Interviewer: What chemical problem does this site pose?

Designer: The target, ribosome biogenesis GTPase A from Clostridiales Family XVII. Incertae Sedis, presents leucines and aromatic rings among charged side chains. A binder has to cover the greasy surface while accommodating the charges. Every structure and binding effect here is a computer prediction, not a measurement.

Interviewer: The target sequence is: MARGWYPGHMLLTQRVIRDLAPYLTGFLELADARAPLATRHGPLREWVGRTPRILILNKADLADPAVTRRWEAFFARGGEAGVLAAVSVSAREGEAARRRVQAAVEAVLKPPYRLAVVGMPNLGKSTLLNRMVGRRRTAVGARPGVTRGPQWIRMPGGWEWLDLPGVVTPSRRSDWRLAALGVVPVSAEEAEAVVAALWPRLPALAGPDGDEEEAPWWRWGRARGYLRSGGQVDENRTLTALLTAFQRGELGRVSLEQPPEEAAPAHA

The starting nanobody is: EVQLQASGGGLVQAGGSLRLSCAASRSIARYPFMGWYRQAPGKQRELVASIISDVLRTYPDSVKGRFAISRDNAENTVYLQMNSLKPEDTAVYYCNTFGKDRRDFWGQGTQVTVSS

Backbone model:
Amino acid sequence: MARGWYPGHMLLTQRVIRDLAPYLTGFLELADARAPLATRHGPLREWVGRTPRILILNKADLADPAVTRRWEAFFARGGEAGVLAAVSVSAREGEAARRRVQAAVEAVLKPPYRLAVVGMPNLGKSTLLNRMVGRRRTAVGARPGVTRGPQWIRMPGGWEWLDLPGVVTPSRRSDWRLAALGVVPVSAEEAEAVVAALWPRLPALAGPDGDEEEAPWWRWGRARGYLRSGGQVDENRTLTALLTAFQRGELGRVSLEQPPEEAAPAHA
Amino acid sequence: EVQLQASGGGLVQAGGSLRLSCAASRSIARYPFMGWYRQAPGKQRELVASIISDVLRTYPDSVKGRFAISRDNAENTVYLQMNSLKPEDTAVYYCNTFGKDRRDFWGQGTQVTVSS
Repeated sequence: MARGWYPGHMLLTQRVIRDLAPYLTGFLELADARAPLATRHGPLREWVGRTPRILILNKADLADPAVTRRWEAFFARGGEAGVLAAVSVSAREGEAARRRVQAAVEAVLKPPYRLAVVGMPNLGKSTLLNRMVGRRRTAVGARPGVTRGPQWIRMPGGWEWLDLPGVVTPSRRSDWRLAALGVVPVSAEEAEAVVAALWPRLPALAGPDGDEEEAPWWRWGRARGYLRSGGQVDENRTLTALLTAFQRGELGRVSLEQPPEEAAPAHA
Repeated sequence: EVQLQASGGGLVQAGGSLRLSCAASRSIARYPFMGWYRQAPGKQRELVASIISDVLRTYPDSVKGRFAISRDNAENTVYLQMNSLKPEDTAVYYCNTFGKDRRDFWGQGTQVTVSS
């Protein structure tokens, strides 16, 4: 089975995106706010032609808010051709996220707004689309076996959504940020390398230099009781727990990328 | 501006098969989306198959594995192969596309009746 392949996901190919782009006013391109570049499919910029994109920085509640503001400013001043704006949202927001996305679209595009949402797996594409069109996954009136599929969903105010099922594949499947964020699976053989790359970016856990012989994440695991019989650290349990805690925001609000032109100050 | 004509419906026993056809009056190469919908009496119209660019096919769970959509750009025709038919599949079936101007184009429906 190919690494980075996500069973059960439909894939959006170059041909599909190229053929549909002229039918759209724009794309809403999803990224994780903690890694806005690594969690995007680079070839998408070529596939969309002249059709603009608005970047949706999802899971913003898990990112460093000062870094996220700098990303929004970077894209707002034309930091990437074809991206007209970036707007941050979080999974915990409902109506506020919808209004913020709508405002961002209205600021940079002209009605009618003919839009589709695109992104890598596990970035919240279906949740965002359903929020924007007001659909409930288990709502009264939803019928078993009913799917919208690729069709225009017309809404008040000149809003039209192409409900386009499918995801784009991860662009660089070996990028440790994708594994750390849970966008791609991580094998047991890769997990320590991913944690080692992540660890220095975890300010609460970076701590003093390890003048011990043991890597600091093993000390982290011991402190949490992740032990085998005999008192040895349970390596797999420790690495899995650490990555899961990071993915859930339990290790702080940490961003893995900075905008290309500026580093954030250490204090906002 | 494109006219669509659906055909191939009829009466069939449960477990049987039918193939619907949707002929277009213009080249379907300029209509990357093609879809089949159905409407049973007293029900809302629902999508049962869609195809984009000969590559992206979508089916609801109720028909997945039983229905297959295809398109033949040379014949300007879209097909719906329906297998393992159930009485719940009884409906009027419609084909559909949309253009860059947001207009939907619908075919006349074709009746499919599945007896128990």

Numbering is sequential along each chain, not by an antibody scheme. Mutations are always in the binder.

The first variant changes tyrosine 59 to asparagine and phenylalanine 98 to aspartate. Tyr59 in CDR2 has no steady contact, while Phe98 in CDR3 rests against target Trp152 and Leu162. Can it out-bind the starting design?

Designer: No, it is predicted to fall far short, with no reliable binding mode. Burying a carboxylate may be costly, but the two mutations cannot be separated.

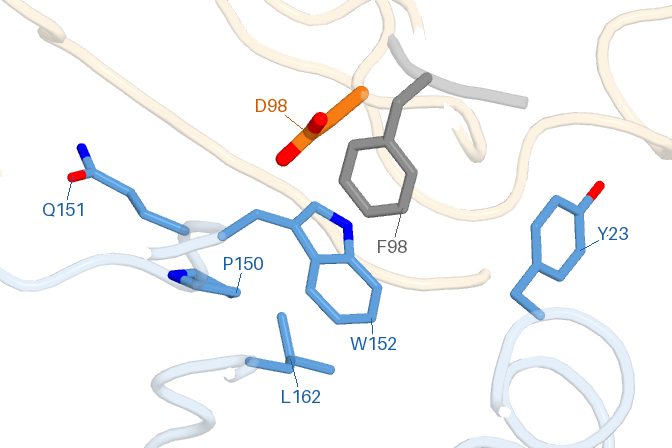
Phenylalanine 98 to aspartate, with the old side chain gray, the new one orange, and target residues including Trp152 and Leu162 blue. Here and below, any dashes link polar atoms that lie close in one sampled model; the discussion ignores those that don't recur across predictions.

Interviewer: Arg102 in CDR3 touches target Glu160 and the like-charged Arg114, and makes a backbone hydrogen bond with Arg154. Would arginine 102 to lysine hurt the grip?

Designer: No, predicted binding improves greatly, making this the incumbent. The binder shifts, and Lys102 lies against target Tyr23, Leu24, Thr25 and Pro112, with a backbone hydrogen bond to Arg114. Relief of charge repulsion probably helps.

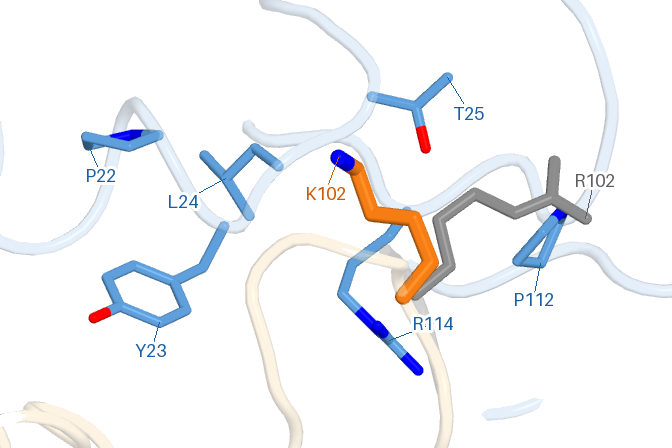
Arginine 102 to lysine near target Tyr23, Pro112 and Arg114, with the old binder overlaid on the new pose.

Interviewer: Ser53 in CDR2 hydrogen-bonds to target Asp19 and, through backbone, Arg15. Will serine 53 to tyrosine engage the target more strongly?

Designer: No, far less strongly in the prediction. No dependable pose emerges, perhaps because the ring cannot fit where the small hydroxyl does.

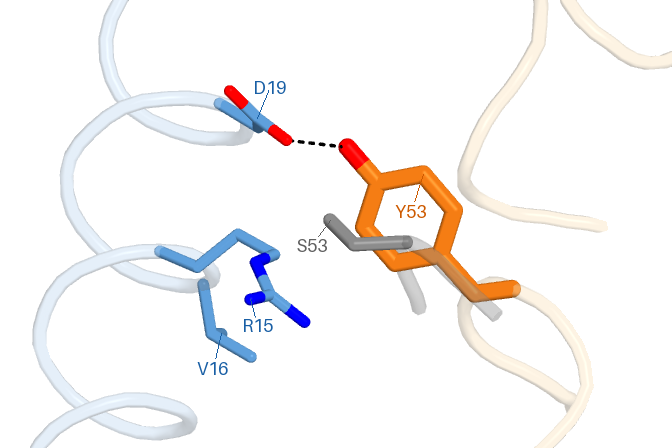
Serine 53 to tyrosine beside target Arg15, Val16 and Asp19.

Interviewer: Binder Phe98 now touches target Leu20, Tyr23, Arg114 and Trp152. What happens to affinity with phenylalanine 98 to tryptophan?

Designer: Computed affinity falls sharply. The pose moves, the ring loses target Arg114, and binder Ile52 leaves target Leu162. In these surroundings, the larger ring seems to unseat the binder.

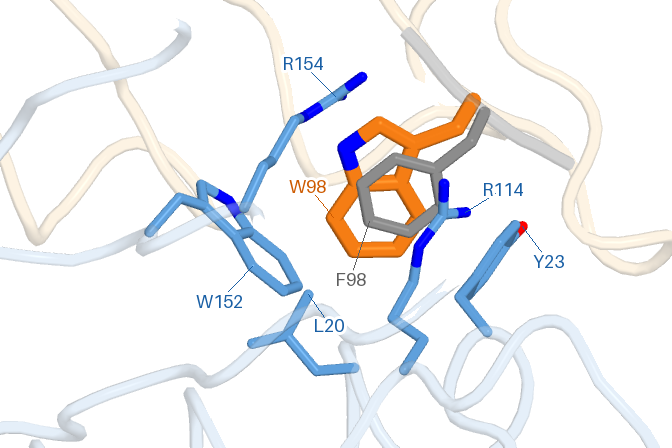
Phenylalanine 98 to tryptophan among target Leu20, Tyr23, Arg114 and Trp152.

Interviewer: Take proline 32 to arginine with asparagine 96 to leucine. Pro32 in CDR1 meets target Asp19 and Tyr23, and Asn96 in CDR3 hydrogen-bonds to target Arg154. Which way does affinity shift?

Designer: Steeply downward, by prediction, with no credible docking. Crowding at position 32 or the lost hydrogen bond at 96 could be responsible.

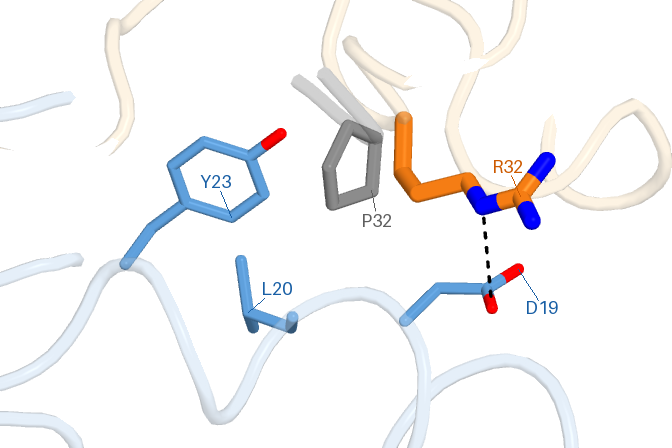
Proline 32 to arginine near target Asp19, Leu20 and Tyr23.

Interviewer: Asp104 in CDR3 forms salt bridges with target Arg114 and Arg154, close to Glu160. Does aspartate 104 to asparagine improve binding, or is it a liability?

Designer: It's a predicted liability. Asn104 holds only a hydrogen bond to target Arg154. Losing the salt bridges apparently outweighs escaping the glutamate's repulsion.

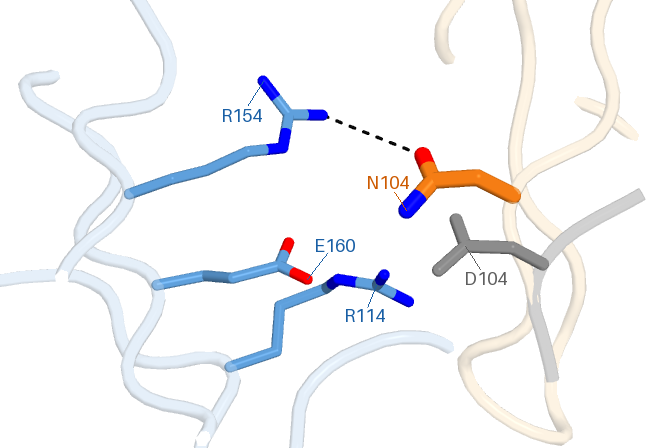
Aspartate 104 to asparagine beside target Arg114, Arg154 and Glu160.

Interviewer: Consider phenylalanine 33 to tyrosine with isoleucine 52 to serine. Phe33 in CDR1 touches target Trp152, and Ile52 in CDR2 covers target Val16, Leu20 and Leu162. Can this variant beat the incumbent?

Designer: No, it is expected to fall far short, and its placement is uncertain. Both mutations add polarity at greasy contacts, so either might be at fault.

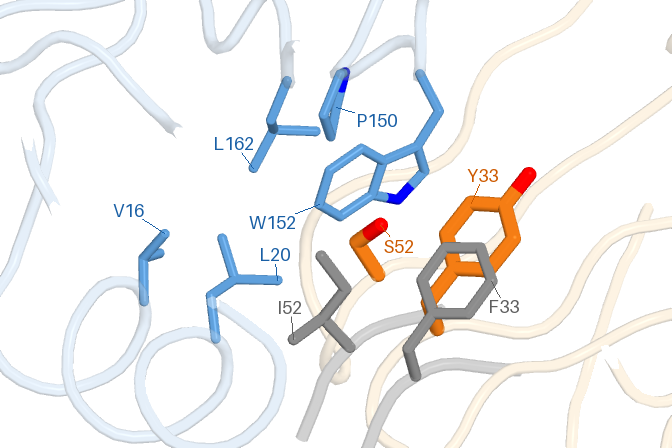
Isoleucine 52 to serine and phenylalanine 33 to tyrosine near target Val16, Leu20, Trp152 and Leu162.

Interviewer: Asp54 in CDR2 has no steady partner in the incumbent. Would aspartate 54 to asparagine loosen the grip?

Designer: No, modelled binding holds about steady, and the incumbent stays. Asn54 also lacks a partner. Its neighbours lose contact with target Arg15, but the charge seems dispensable.

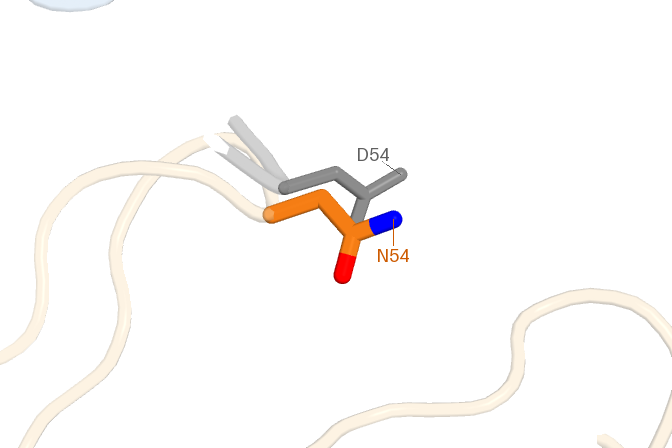
Aspartate 54 to asparagine, with no target residue near enough to draw.

Interviewer: Now pair threonine 58 to isoleucine with phenylalanine 98 to tryptophan. Thr58 in CDR2 touches target Pro150, and Phe98 still meets target Leu20, Tyr23, Arg114 and Trp152. Will the binder engage more strongly?

Designer: Yes, more strongly in the prediction, and both mutations join the incumbent. Ile58 spans target Pro150, Gln151 and Trp152, while Trp98 adds target Leu24 to the old ring's contacts. Binder Ser50 gains a hydrogen bond to target Trp152, though binder Asp104 loses its bridge to Arg154. Since tryptophan alone fares badly, isoleucine probably seats the binder so that the larger ring fits. Isoleucine alone is untested.

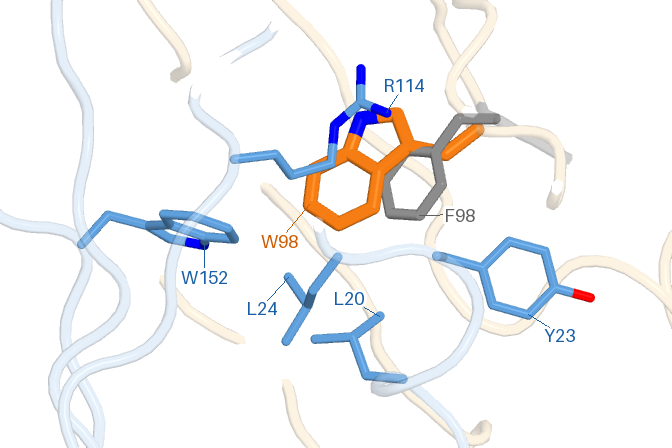
Phenylalanine 98 to tryptophan near target Tyr23, Leu24 and Trp152, with the old binder overlaid on the new pose.

Interviewer: What happens with serine 50 to tyrosine, at the CDR2 position making that hydrogen bond to target Trp152?

Designer: Predicted affinity falls. Tyr50 leans on target Pro150 instead, the pose changes, and binder Phe33 and Leu47 both leave target Trp152. The added bulk probably pushes them away.

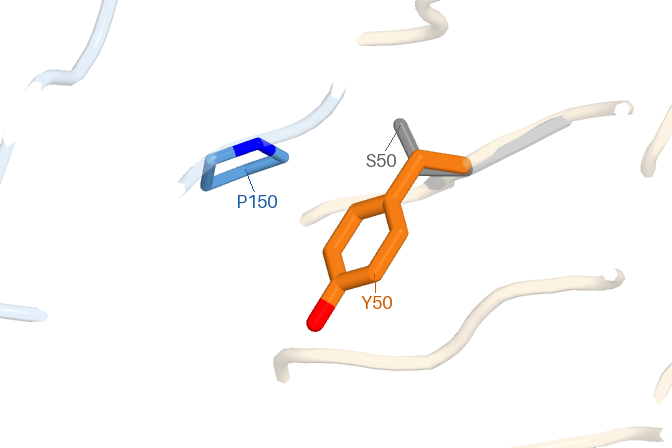
Serine 50 to tyrosine beside target Pro150, with the old binder overlaid on the new pose.

Interviewer: Binder Trp98 contacts target Leu20, Tyr23, Leu24, Arg114 and Trp152. Predict the direction for tryptophan 98 to isoleucine.

Designer: Downward, with a large expected drop in affinity. The binder shifts, and Ile98 misses both leucines. A small branched side chain apparently cannot span this patch.

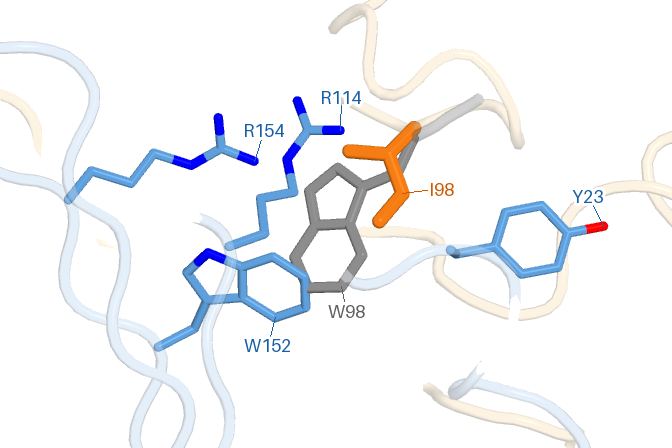
Tryptophan 98 to isoleucine near target Tyr23, Arg114 and Trp152, with the old binder overlaid on the new pose.

Interviewer: Binder Pro32 still rests on target Asp19 and Tyr23. Is proline 32 to tyrosine an improvement or a liability?

Designer: A severe predicted liability, leaving no trustworthy pose. Proline's compactness or its hold on the loop's shape may matter.

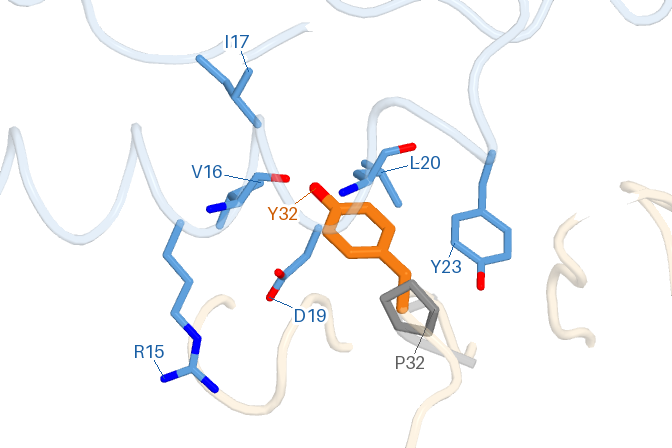
Proline 32 to tyrosine near target Asp19 and Tyr23, with the variant overlaid on the earlier pose.

Interviewer: Tryptophan 98 to aspartate replaces the ring reaching from target Leu20 and Leu24 to Trp152. Can that out-bind the incumbent?

Designer: No, computed binding falls far short, without a convincing complex. Aspartate likely sacrifices the packing and is costly to strip of water.

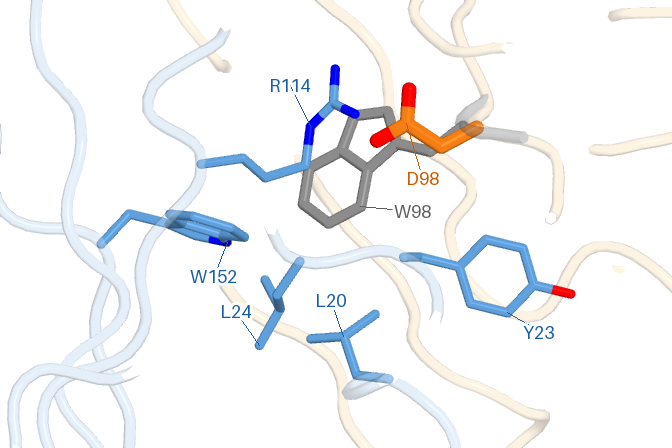
Tryptophan 98 to aspartate near target Leu20, Leu24 and Trp152, with the variant overlaid on the earlier pose.

Interviewer: Binder Ile58 lies along target Pro150, Gln151 and Trp152. Would isoleucine 58 to leucine hurt?

Designer: Yes, it greatly weakens predicted binding. Leu58 retains only target Gln151, and binder Ser50 loses its hydrogen bond. The isomers are similarly greasy, so the position of the branch probably matters.

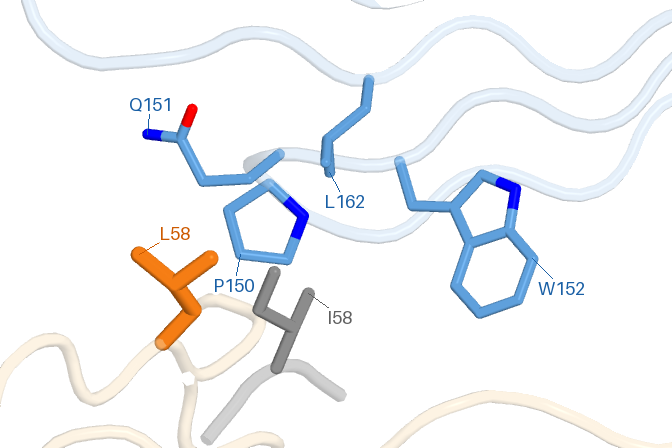
Isoleucine 58 to leucine beside target Pro150, Gln151 and Trp152.

Interviewer: Take isoleucine 58 to aspartate with lysine 100 to glycine. Ile58 covers that same stretch, and Lys100 in CDR3 touches target Pro22 and Tyr23. Will this variant engage more strongly?

Designer: No, far less strongly by prediction, with no reliable placement. Both mutations plausibly remove packing, but their shares are unknown.

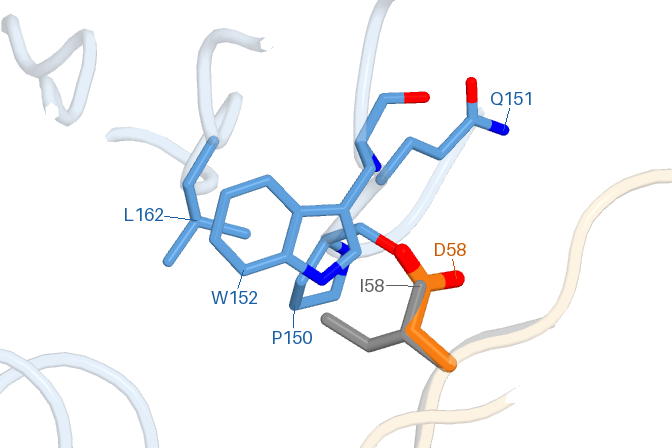
Isoleucine 58 to aspartate near target Pro150, Gln151 and Trp152, with the variant overlaid on the earlier pose.

Interviewer: Which design is best overall?

Designer: The one combining arginine 102 to lysine, threonine 58 to isoleucine and phenylalanine 98 to tryptophan. Its interface is confidently modelled, and its predicted binding is far better than at the start. Its sequence is: EVQLQASGGGLVQAGGSLRLSCAASRSIARYPFMGWYRQAPGKQRELVASIISDVLRIYPDSVKGRFAISRDNAENTVYLQMNSLKPEDTAVYYCNTWGKDKRDFWGQGTQVTVSS

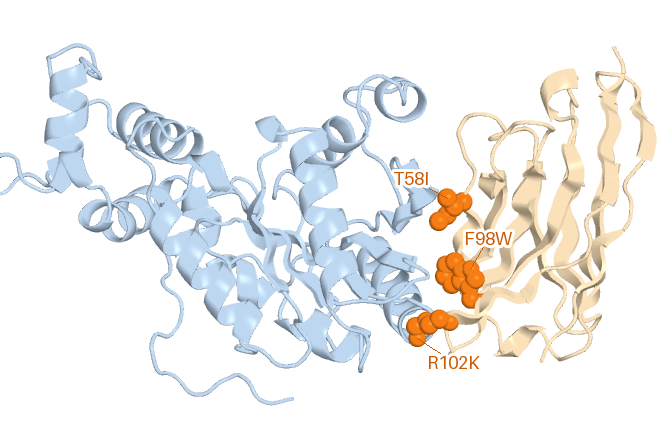
The final complex, with the target pale blue, the binder pale orange and the mutated side chains as orange spheres.

Interviewer: What does this target want from a binder?

Designer: The predictions favor close packing around target Leu20, Tyr23 and Trp152. On the binder, that means an aromatic ring at 98, with tryptophan favored only alongside isoleucine at 58. They prefer lysine to arginine at 102, and aspartate at 104 to pair with target Arg114. Small, hydrogen-bonding serines suit 50 and 53, and proline suits 32. Binder Phe33 and Ile52 look worth keeping, though they are only tested together. The predictions disfavor bulk at 32, 50 and 53, a carboxylate in the greasy patch, and even the small change of shape from isoleucine to leucine at 58.